Scientist: The target is a bacterial BrnT family toxin: MRVAIIWDPAKNDANVRKHGVSFEEAQALFASGEDYLELFDDAHSDTEDRFIAIGPIARGLVLVVWTEWEDEVVRIISARWATPFERTLYINHPEGKP

The starting antibody Fv, numbered sequentially along each chain, is: VH: EVQLVQSGAEVKKPGASVKVSCKASGYSITDYWNHWVRQAPGQGLEWIGYIWPRYGITTYRRKFQGRVTMTADTSTSTVYMELSSLRSEDTAVYYCARTYYGRVTIIMDYWGQGTLVTVSS VL: DVQVTQSPSSLSASVGDRVTITCRSSQSSSFFPPFHRFSWYLHKPGKAPQLLIYEASTRASGVPDRFSGSGSGTDFTLTISSLQPEDFATYYCQQQRFSRLTFGQGTKVEIK

Folding the sequences together gives this model.
Amino acid sequence: MRVAIIWDPAKNDANVRKHGVSFEEAQALFASGEDYLELFDDAHSDTEDRFIAIGPIARGLVLVVWTEWEDEVVRIISARWATPFERTLYINHPEGKP
Amino acid sequence: EVQLVQSGAEVKKPGASVKVSCKASGYSITDYWNHWVRQAPGQGLEWIGYIWPRYGITTYRRKFQGRVTMTADTSTSTVYMELSSLRSEDTAVYYCARTYYGRVTIIMDYWGQGTLVTVSS
Amino acid sequence: DVQVTQSPSSLSASVGDRVTITCRSSQSSSFFPPFHRFSWYLHKPGKAPQLLIYEASTRASGVPDRFSGSGSGTDFTLTISSLQPEDFATYYCQQQRFSRLTFGQGTKVEIK
Repeated sequence: MRVAIIWDPAKNDANVRKHGVSFEEAQALFASGEDYLELFDDAHSDTEDRFIAIGPIARGLVLVVWTEWEDEVVRIISARWATPFERTLYINHPEGKP
Repeated sequence: EVQLVQSGAEVKKPGASVKVSCKASGYSITDYWNHWVRQAPGQGLEWIGYIWPRYGITTYRRKFQGRVTMTADTSTSTVYMELSSLRSEDTAVYYCARTYYGRVTIIMDYWGQGTLVTVSS
Repeated sequence: DVQVTQSPSSLSASVGDRVTITCRSSQSSSFFPPFHRFSWYLHKPGKAPQLLIYEASTRASGVPDRFSGSGSGTDFTLTISSLQPEDFATYYCQQQRFSRLTFGQGTKVEIK
């Protein structure tokens, strides 16, 4: 395991209040081994590259916004439940299993 | 049989625009992403960006942002790449490629034959 | 931006030779599984590029066993165990970082 996942504790607390998802729970998306959709967040990548991951955790489908903090460190910025539209993106992304 | 057939060669003057088409057959373009890659004379391959035709979601390499537009017409099974404000260094063969995931890995499995765009005064 | 450097830029070889091409990227393709979002392509003039290897070591359908890929992190290798007449081409590695792709500059394999 070469990946460290970090976050701002105050942002995590606010995220729980706002979205009902903690960053502790959301990070499971990356460790699950399940397929997830990765997109680049063009709208919010002016000062740093921001990325979006959409995929499953135990309680449902989450959208996690994150950035790279130095080499090999992930910083979670926000996490929330996927909207119905975002769920369709995940379901319909082109997975070409034979 | 999966096939991607691109539009014919184009000759353009600096400052003009070009729109290259890529017609797909043998599959639904709404089920895959489409990437565009070019090769200038004597140079290597250069990634331009992609479109997800089902939703019109696009991502462009930063150097092309503001000059490139990718679109899709599902009724004709065709994707398009338009490059504006052409310069001589935009002279290249332009390729479209179908892509899918093998988990989170993007795989370009079928390519078009290429379209030569020549920009000259 | 990610930078991907291939080595060598060109080489001359004979049929039957073992050929090794390397790529090094400035950043890892991803910290999360799969870590090895690297592909290799073969390209001949006047033809479309052809996928050889994806996910660092998986051969694409129809690609002969003489082609193999290996590597992890930032360093990746394509090996052709016994070069054939049809293998004289330019080879490109391609890194994926999230939904963005970067090609190496290419390695031209020429007949000696």

Colleague: All structures and effects on binding here are computed predictions, not measurements.

Scientist: The first mutant combines heavy Trp33 to Val with heavy Tyr50 to Met. The tryptophan rests on target Leu37, Leu39 and Pro94, while the tyrosine grazes Leu39. What would you expect the pair to do to binding?

Colleague: Probably weaken it greatly. The model cannot place this mutant reliably. Lost hydrophobic contact is a possible cause, but neither substitution can be blamed individually.

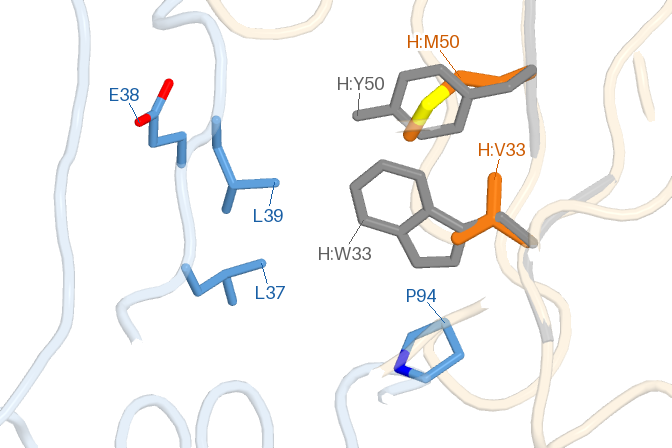
Heavy Trp33 to Val and Tyr50 to Met are overlaid on the earlier pose, with old side chains gray, new ones orange, and target Leu37, Leu39 and Pro94 blue. These views use one predicted model apiece and draw its polar contacts as dashes; the text counts only contacts that most of the models share.

Scientist: Light Arg100 lies against target Phe40. Would Arg100 to Lys strengthen the grip?

Colleague: No, predicted binding stays roughly where it is. The lysine forms a salt bridge with target Asp49, suggesting that either long, positive side chain can serve here.

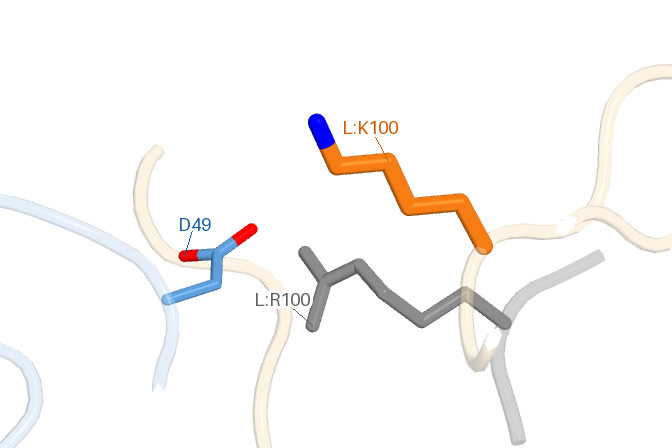
Light Arg100 to Lys appears with target Asp49, the old binder overlaid on the new pose.

Scientist: Light Phe31 contacts target Val3 and Val74. Would Phe31 to Leu bind better or worse than the baseline, our best design so far?

Colleague: Neither; it is predicted to be about the same. Leucine only brushes target Val3, but light Ser30 now meets target Met1, which may compensate.

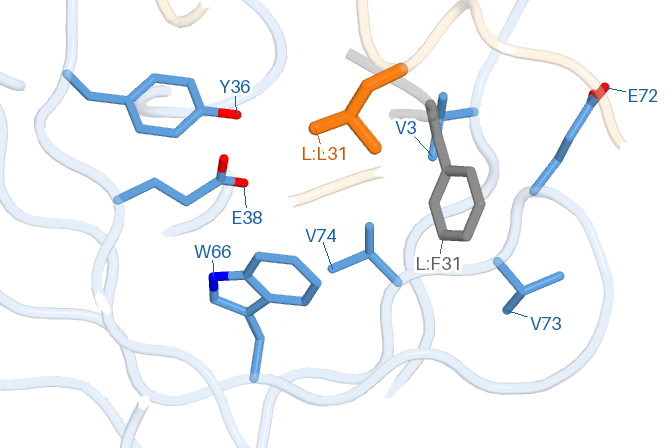
Light Phe31 to Leu is shown with target Val3, Trp66 and Val74.

Scientist: Next, heavy Trp33 to Val comes with light Gln27 to Lys. The tryptophan covers target Leu37, Leu39 and Pro94, and the glutamine just reaches target Glu68. Is this worth synthesizing for tighter binding?

Colleague: No, it is expected to bind worse, and no dependable pose emerges. Sharing heavy Val33 with the first mutant makes that residue a suspect, though neither mutant isolates it.

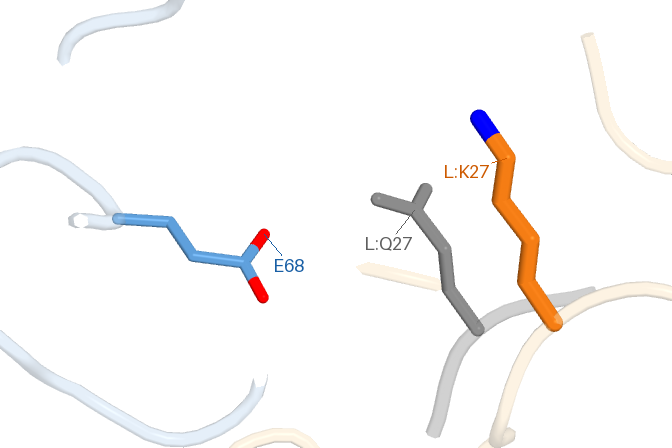
Light Gln27 to Lys is overlaid on the earlier pose beside target Glu68.

Scientist: Light Ser28 makes faint contact with target Glu72. What should Ser28 to Asp do, if anything?

Colleague: It is predicted to weaken binding. The bound arrangement is uncertain, but a carboxylate placed near that glutamate could be repelled.

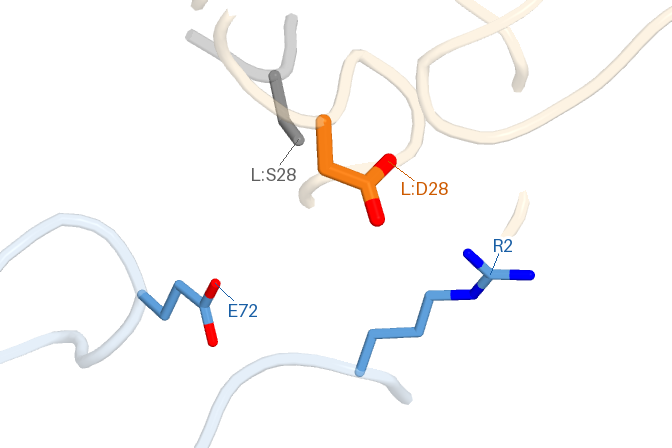
Light Ser28 to Asp is shown with target Arg2 and Glu72.

Scientist: Would light Phe31 to His, changing the ring against target Val3 and Val74, strengthen the grip?

Colleague: No, modelled binding is about level. Histidine settles against target Trp66 instead, so a smaller, more polar ring seems able to find another partner.

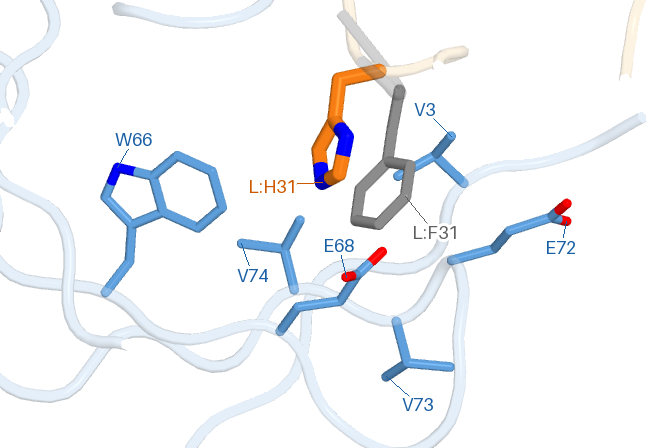
Light Phe31 to His is shown with target Val3, Trp66 and Val74.

Scientist: Heavy Tyr32 skims target Pro94, and light Phe98 sits against target Phe51 and Trp66. Would heavy Tyr32 to Val plus light Phe98 to Asp bind better or worse?

Colleague: Far worse than the baseline in the prediction, with no trustworthy pose. Burying a charge against two aromatic rings is probably costly, although the heavy substitution may contribute.

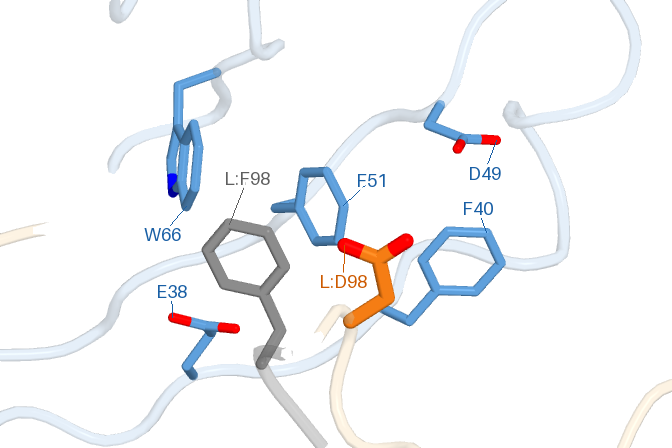
Light Phe98 to Asp is shown with target Phe40, Phe51 and Trp66.

Scientist: Is heavy Trp33 to Tyr, at the contact with target Leu37, Leu39 and Pro94, worth making on its own?

Colleague: No, it is predicted to bind worse. Its placement is too uncertain to read contacts from, but being aromatic is apparently not enough here.

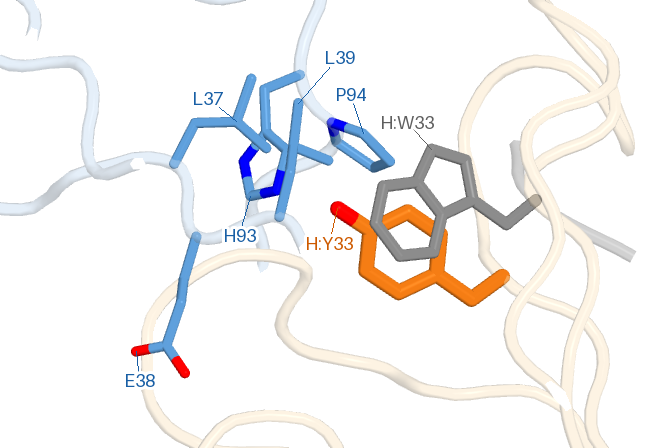
Heavy Trp33 to Tyr is shown with target Leu37, Leu39 and Pro94.

Scientist: Back to light Arg100, beside target Phe40. What would you expect from Arg100 to Ile?

Colleague: Weaker predicted binding, and the model settles on no clear pose. Since lysine is tolerated, I infer that positive charge or flexible reach matters more here than hydrophobicity.

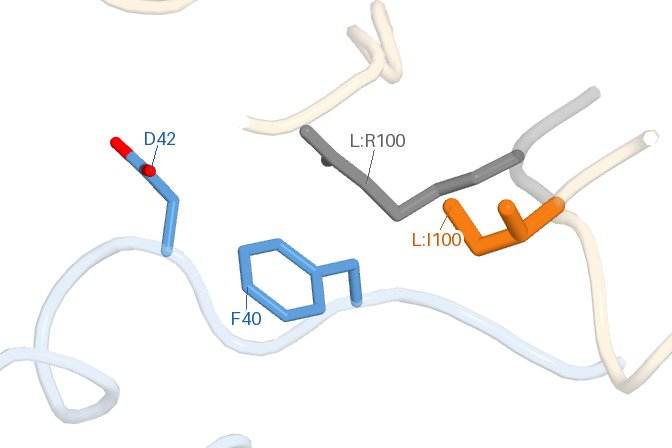
Light Arg100 to Ile is shown with target Phe40 and Asp42.

Scientist: Heavy Gly102, in CDR-H3, has no consistent contact with the target. Would Gly102 to Tyr strengthen the grip?

Colleague: Yes, predicted binding strengthens greatly, and this becomes the baseline. The tyrosine lies along target Gly96, Lys97 and Pro98, probably giving that terminal loop a surface glycine cannot offer. Elsewhere, the light Ser28 backbone hydrogen-bonds to target Glu72 and light Arg100 pairs with target Asp49, while heavy Tyr101 loses its hydrogen bond to the target Glu38 backbone.

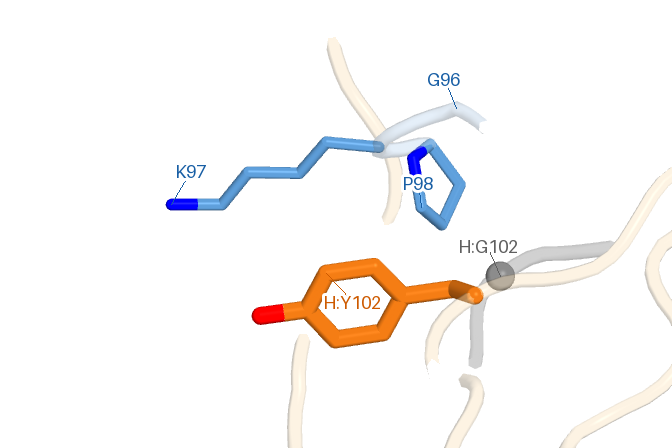
Heavy Gly102 to Tyr is shown with target Gly96, Lys97 and Pro98.

Scientist: Light Ser30 brushes target Met1 and Val3, and light Ser99 grazes target Glu38. Would Ser30 to Gly with Ser99 to Thr bind better or worse than this baseline?

Colleague: Better, by the prediction, so both carry forward. Light Gly30 makes a backbone-to-backbone hydrogen bond with target Val3, and light Thr99 fits against target Glu38, Leu39 and Phe51. Heavy Tyr101 also regains its bond to target Glu38. Glycine's flexibility may let CDR-L1 approach more closely while threonine's methyl group fills space, but their contributions cannot be separated.

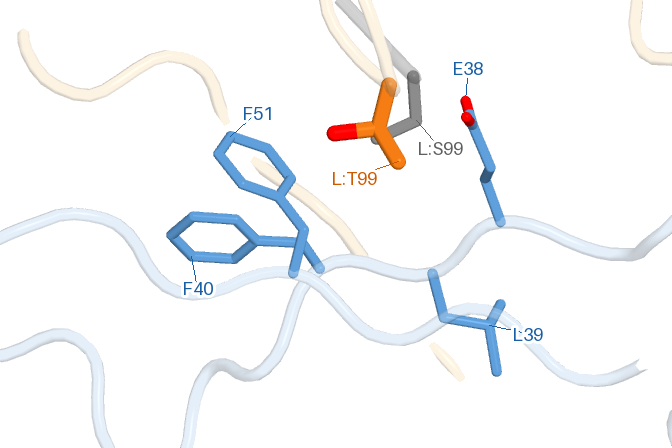
Light Ser99 to Thr is shown with target Glu38, Leu39 and Phe51.

Scientist: Heavy Trp33 still covers target Leu37, Leu39 and Pro94. Is Trp33 to Tyr worth synthesizing in this background?

Colleague: No, it is again expected to bind worse. Tyrosine keeps only target Pro94, and heavy Tyr101 loses its contact with target Leu37 and its bond to Glu38. The polar hydroxyl may suit this hydrophobic patch poorly.

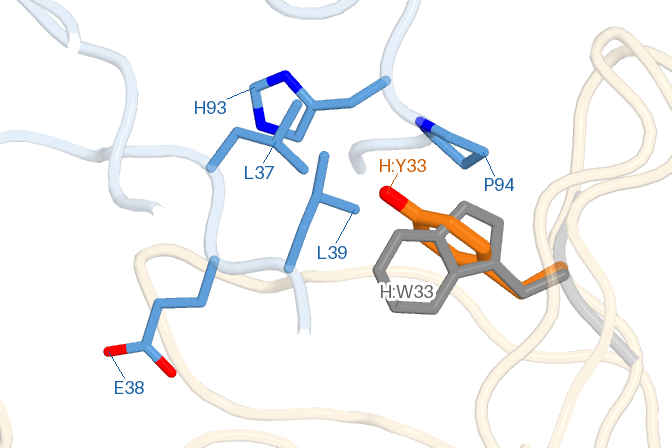
Heavy Trp33 to Tyr appears with target Leu37, Glu38, Leu39 and Pro94.

Scientist: Light Phe32 now leans on target Arg2. What would Phe32 to Ile do to binding?

Colleague: Probably nothing, according to the model. Isoleucine touches the same arginine, so this contact does not seem to require a ring. The baseline keeps its phenylalanine.

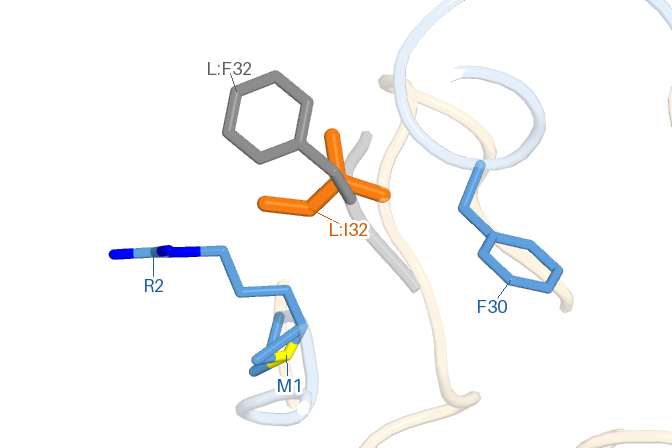
Light Phe32 to Ile is shown with target Met1, Arg2 and Phe30.

Scientist: Light Gly30 bonds to the target Val3 backbone, while light Arg37 hydrogen-bonds to target Tyr36 and forms a salt bridge with Glu38. Would Gly30 to Met with Arg37 to Tyr tighten the grip?

Colleague: No, the predicted grip is far weaker. Methionine touches target Met1 in place of the backbone bond, and tyrosine finds no lasting partner. Heavy Ile57 and Thr59 also lose target Leu89 and Phe40, respectively. The missing polar bonds at either light position could account for the drop.

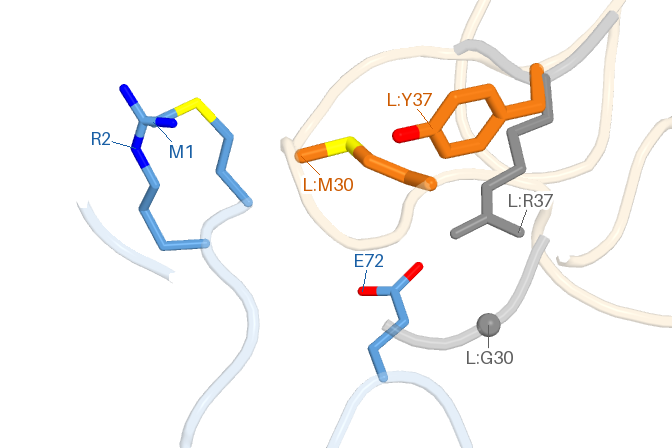
Light Gly30 to Met and Arg37 to Tyr appear with target Met1, Arg2 and Glu72, the old binder overlaid on the new pose.

Scientist: Heavy Tyr50 only skims target Glu38 and Leu39, as light Pro34 does target Gly33. Would heavy Tyr50 to Phe plus light Pro34 to Gln bind better or worse?

Colleague: Worse than the baseline, as computed. Phenylalanine still brushes target Leu39 and glutamine target Gly33, so these contacts do not explain the result. Losing the hydroxyl or proline's rigidity might alter loop shape.

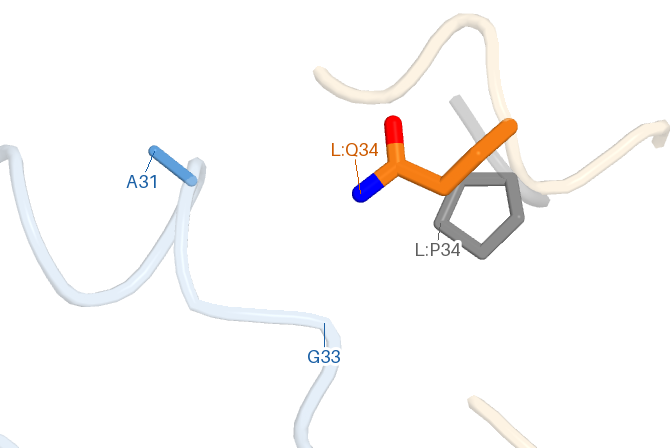
Light Pro34 to Gln is shown with target Ala31 and Gly33.

Scientist: Light Arg37 to Met changes only the partner of target Tyr36 and Glu38. Is that worth making?

Colleague: No, it is predicted to bind far worse. Methionine makes no stable contact, and heavy Tyr101 loses its hold on target Leu37 and Glu38. Methionine is long but uncharged, so the arginine's charge and hydrogen bonding probably matter, which also fits the mutant carrying tyrosine here.

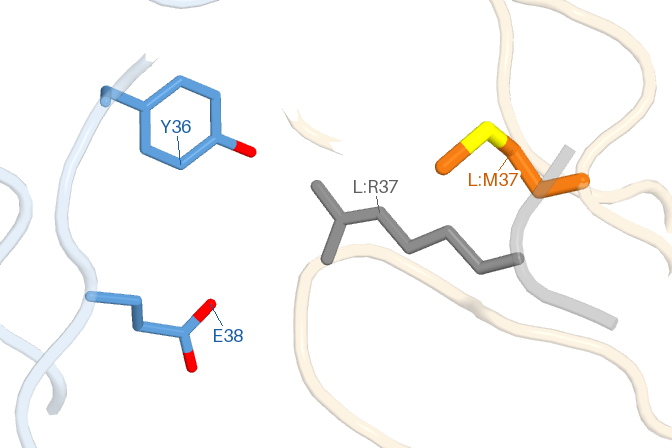
Light Arg37 to Met is shown with target Tyr36 and Glu38.

Scientist: What would you expect from heavy Trp33 to Leu, where the tryptophan meets target Leu37, Leu39 and Pro94?

Colleague: It is predicted to strengthen binding, and it becomes the baseline. Leucine keeps only target Pro94. Heavy Trp52 gains that proline while losing target Leu39 and Asn92, and heavy Arg62 bonds to the target Ser45 backbone. Tyrosine at heavy position 33 also keeps only Pro94, so direct contacts do not explain the difference. Perhaps leucine fits more easily than either ring while reaching farther than valine.

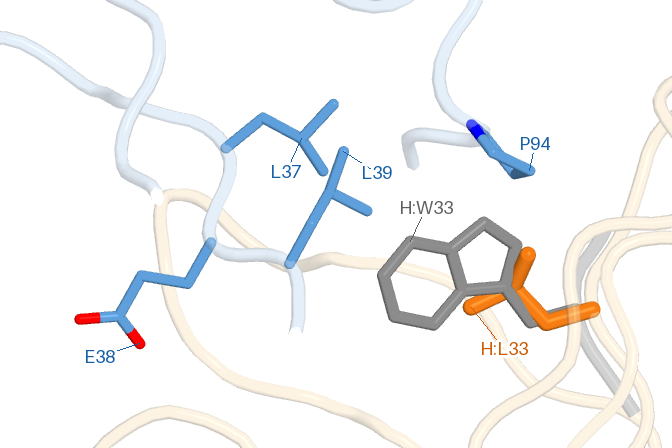
Heavy Trp33 to Leu is shown with target Leu37, Leu39 and Pro94.

Scientist: Light Gly30 bonds to the target Val3 backbone, and light Phe31 now nestles among target Val3, Ile5, Phe30, Trp66 and Val74. Would Gly30 to Tyr with Phe31 to Trp strengthen the grip?

Colleague: No, modelled binding weakens. Tyrosine lies on target Met1 and Arg2 without the backbone bond, and tryptophan retains only Val3 and Val74. Heavy Arg103 also loses its salt bridge with target Asp35. Added bulk at either position may keep the loop from seating.

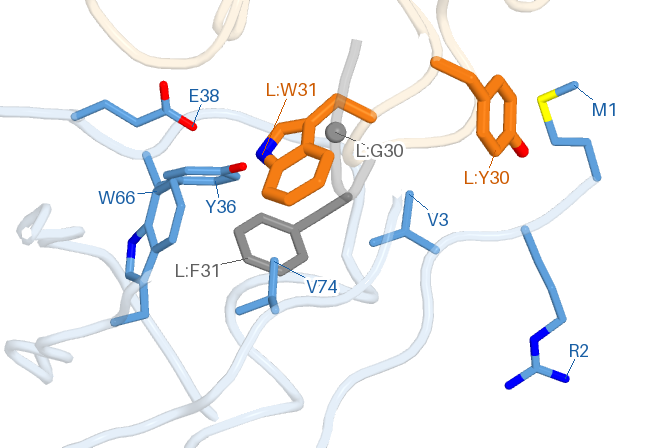
Light Gly30 to Tyr and Phe31 to Trp are shown with target Met1, Arg2, Val3 and Val74.

Scientist: Which design comes out best overall?

Colleague: The one with heavy Trp33 to Leu, heavy Gly102 to Tyr, light Ser30 to Gly and light Ser99 to Thr, predicted to bind far better than the start. Its sequence is: VH: EVQLVQSGAEVKKPGASVKVSCKASGYSITDYLNHWVRQAPGQGLEWIGYIWPRYGITTYRRKFQGRVTMTADTSTSTVYMELSSLRSEDTAVYYCARTYYYRVTIIMDYWGQGTLVTVSS VL: DVQVTQSPSSLSASVGDRVTITCRSSQSSGFFPPFHRFSWYLHKPGKAPQLLIYEASTRASGVPDRFSGSGSGTDFTLTISSLQPEDFATYYCQQQRFTRLTFGQGTKVEIK

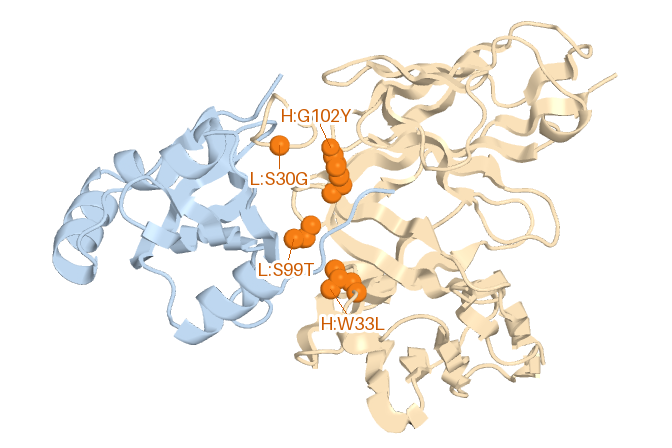
The whole final complex has the target pale blue, the binder pale orange, and side chains that differ from the start as orange spheres.

Scientist: So what does this target want from a binder?

Colleague: On the heavy chain, the predictions favor tyrosines at 100, 101 and 102 along the target's tail, from His93 to Pro98, with the clearest evidence for Tyr102. Heavy Trp52, Tyr55 and Ile57 cover the target helix around Leu89, though no substitution tests them. At heavy 33, beside target Pro94, leucine is preferred to tryptophan, and tryptophan to tyrosine.

On the light chain, they favor positive charges facing the target's acidic residues: Arg37 for target Glu38, Arg or Lys at 100 for target Asp49, and the untested Arg97 for target Glu68 and Glu72. Light Phe31 and Phe98 cover the hydrophobic surface around target Trp66, although position 31 accepts leucine or histidine in the starting background. Light Gly30 and Thr99 are favored as a pair.

The predictions argue against removing the charge at light 37 or 100, and against aspartate at light 28. Aspartate at light 98, bulky residues at light 30 and valine at heavy 33 also look unfavorable, but that evidence comes only from paired substitutions.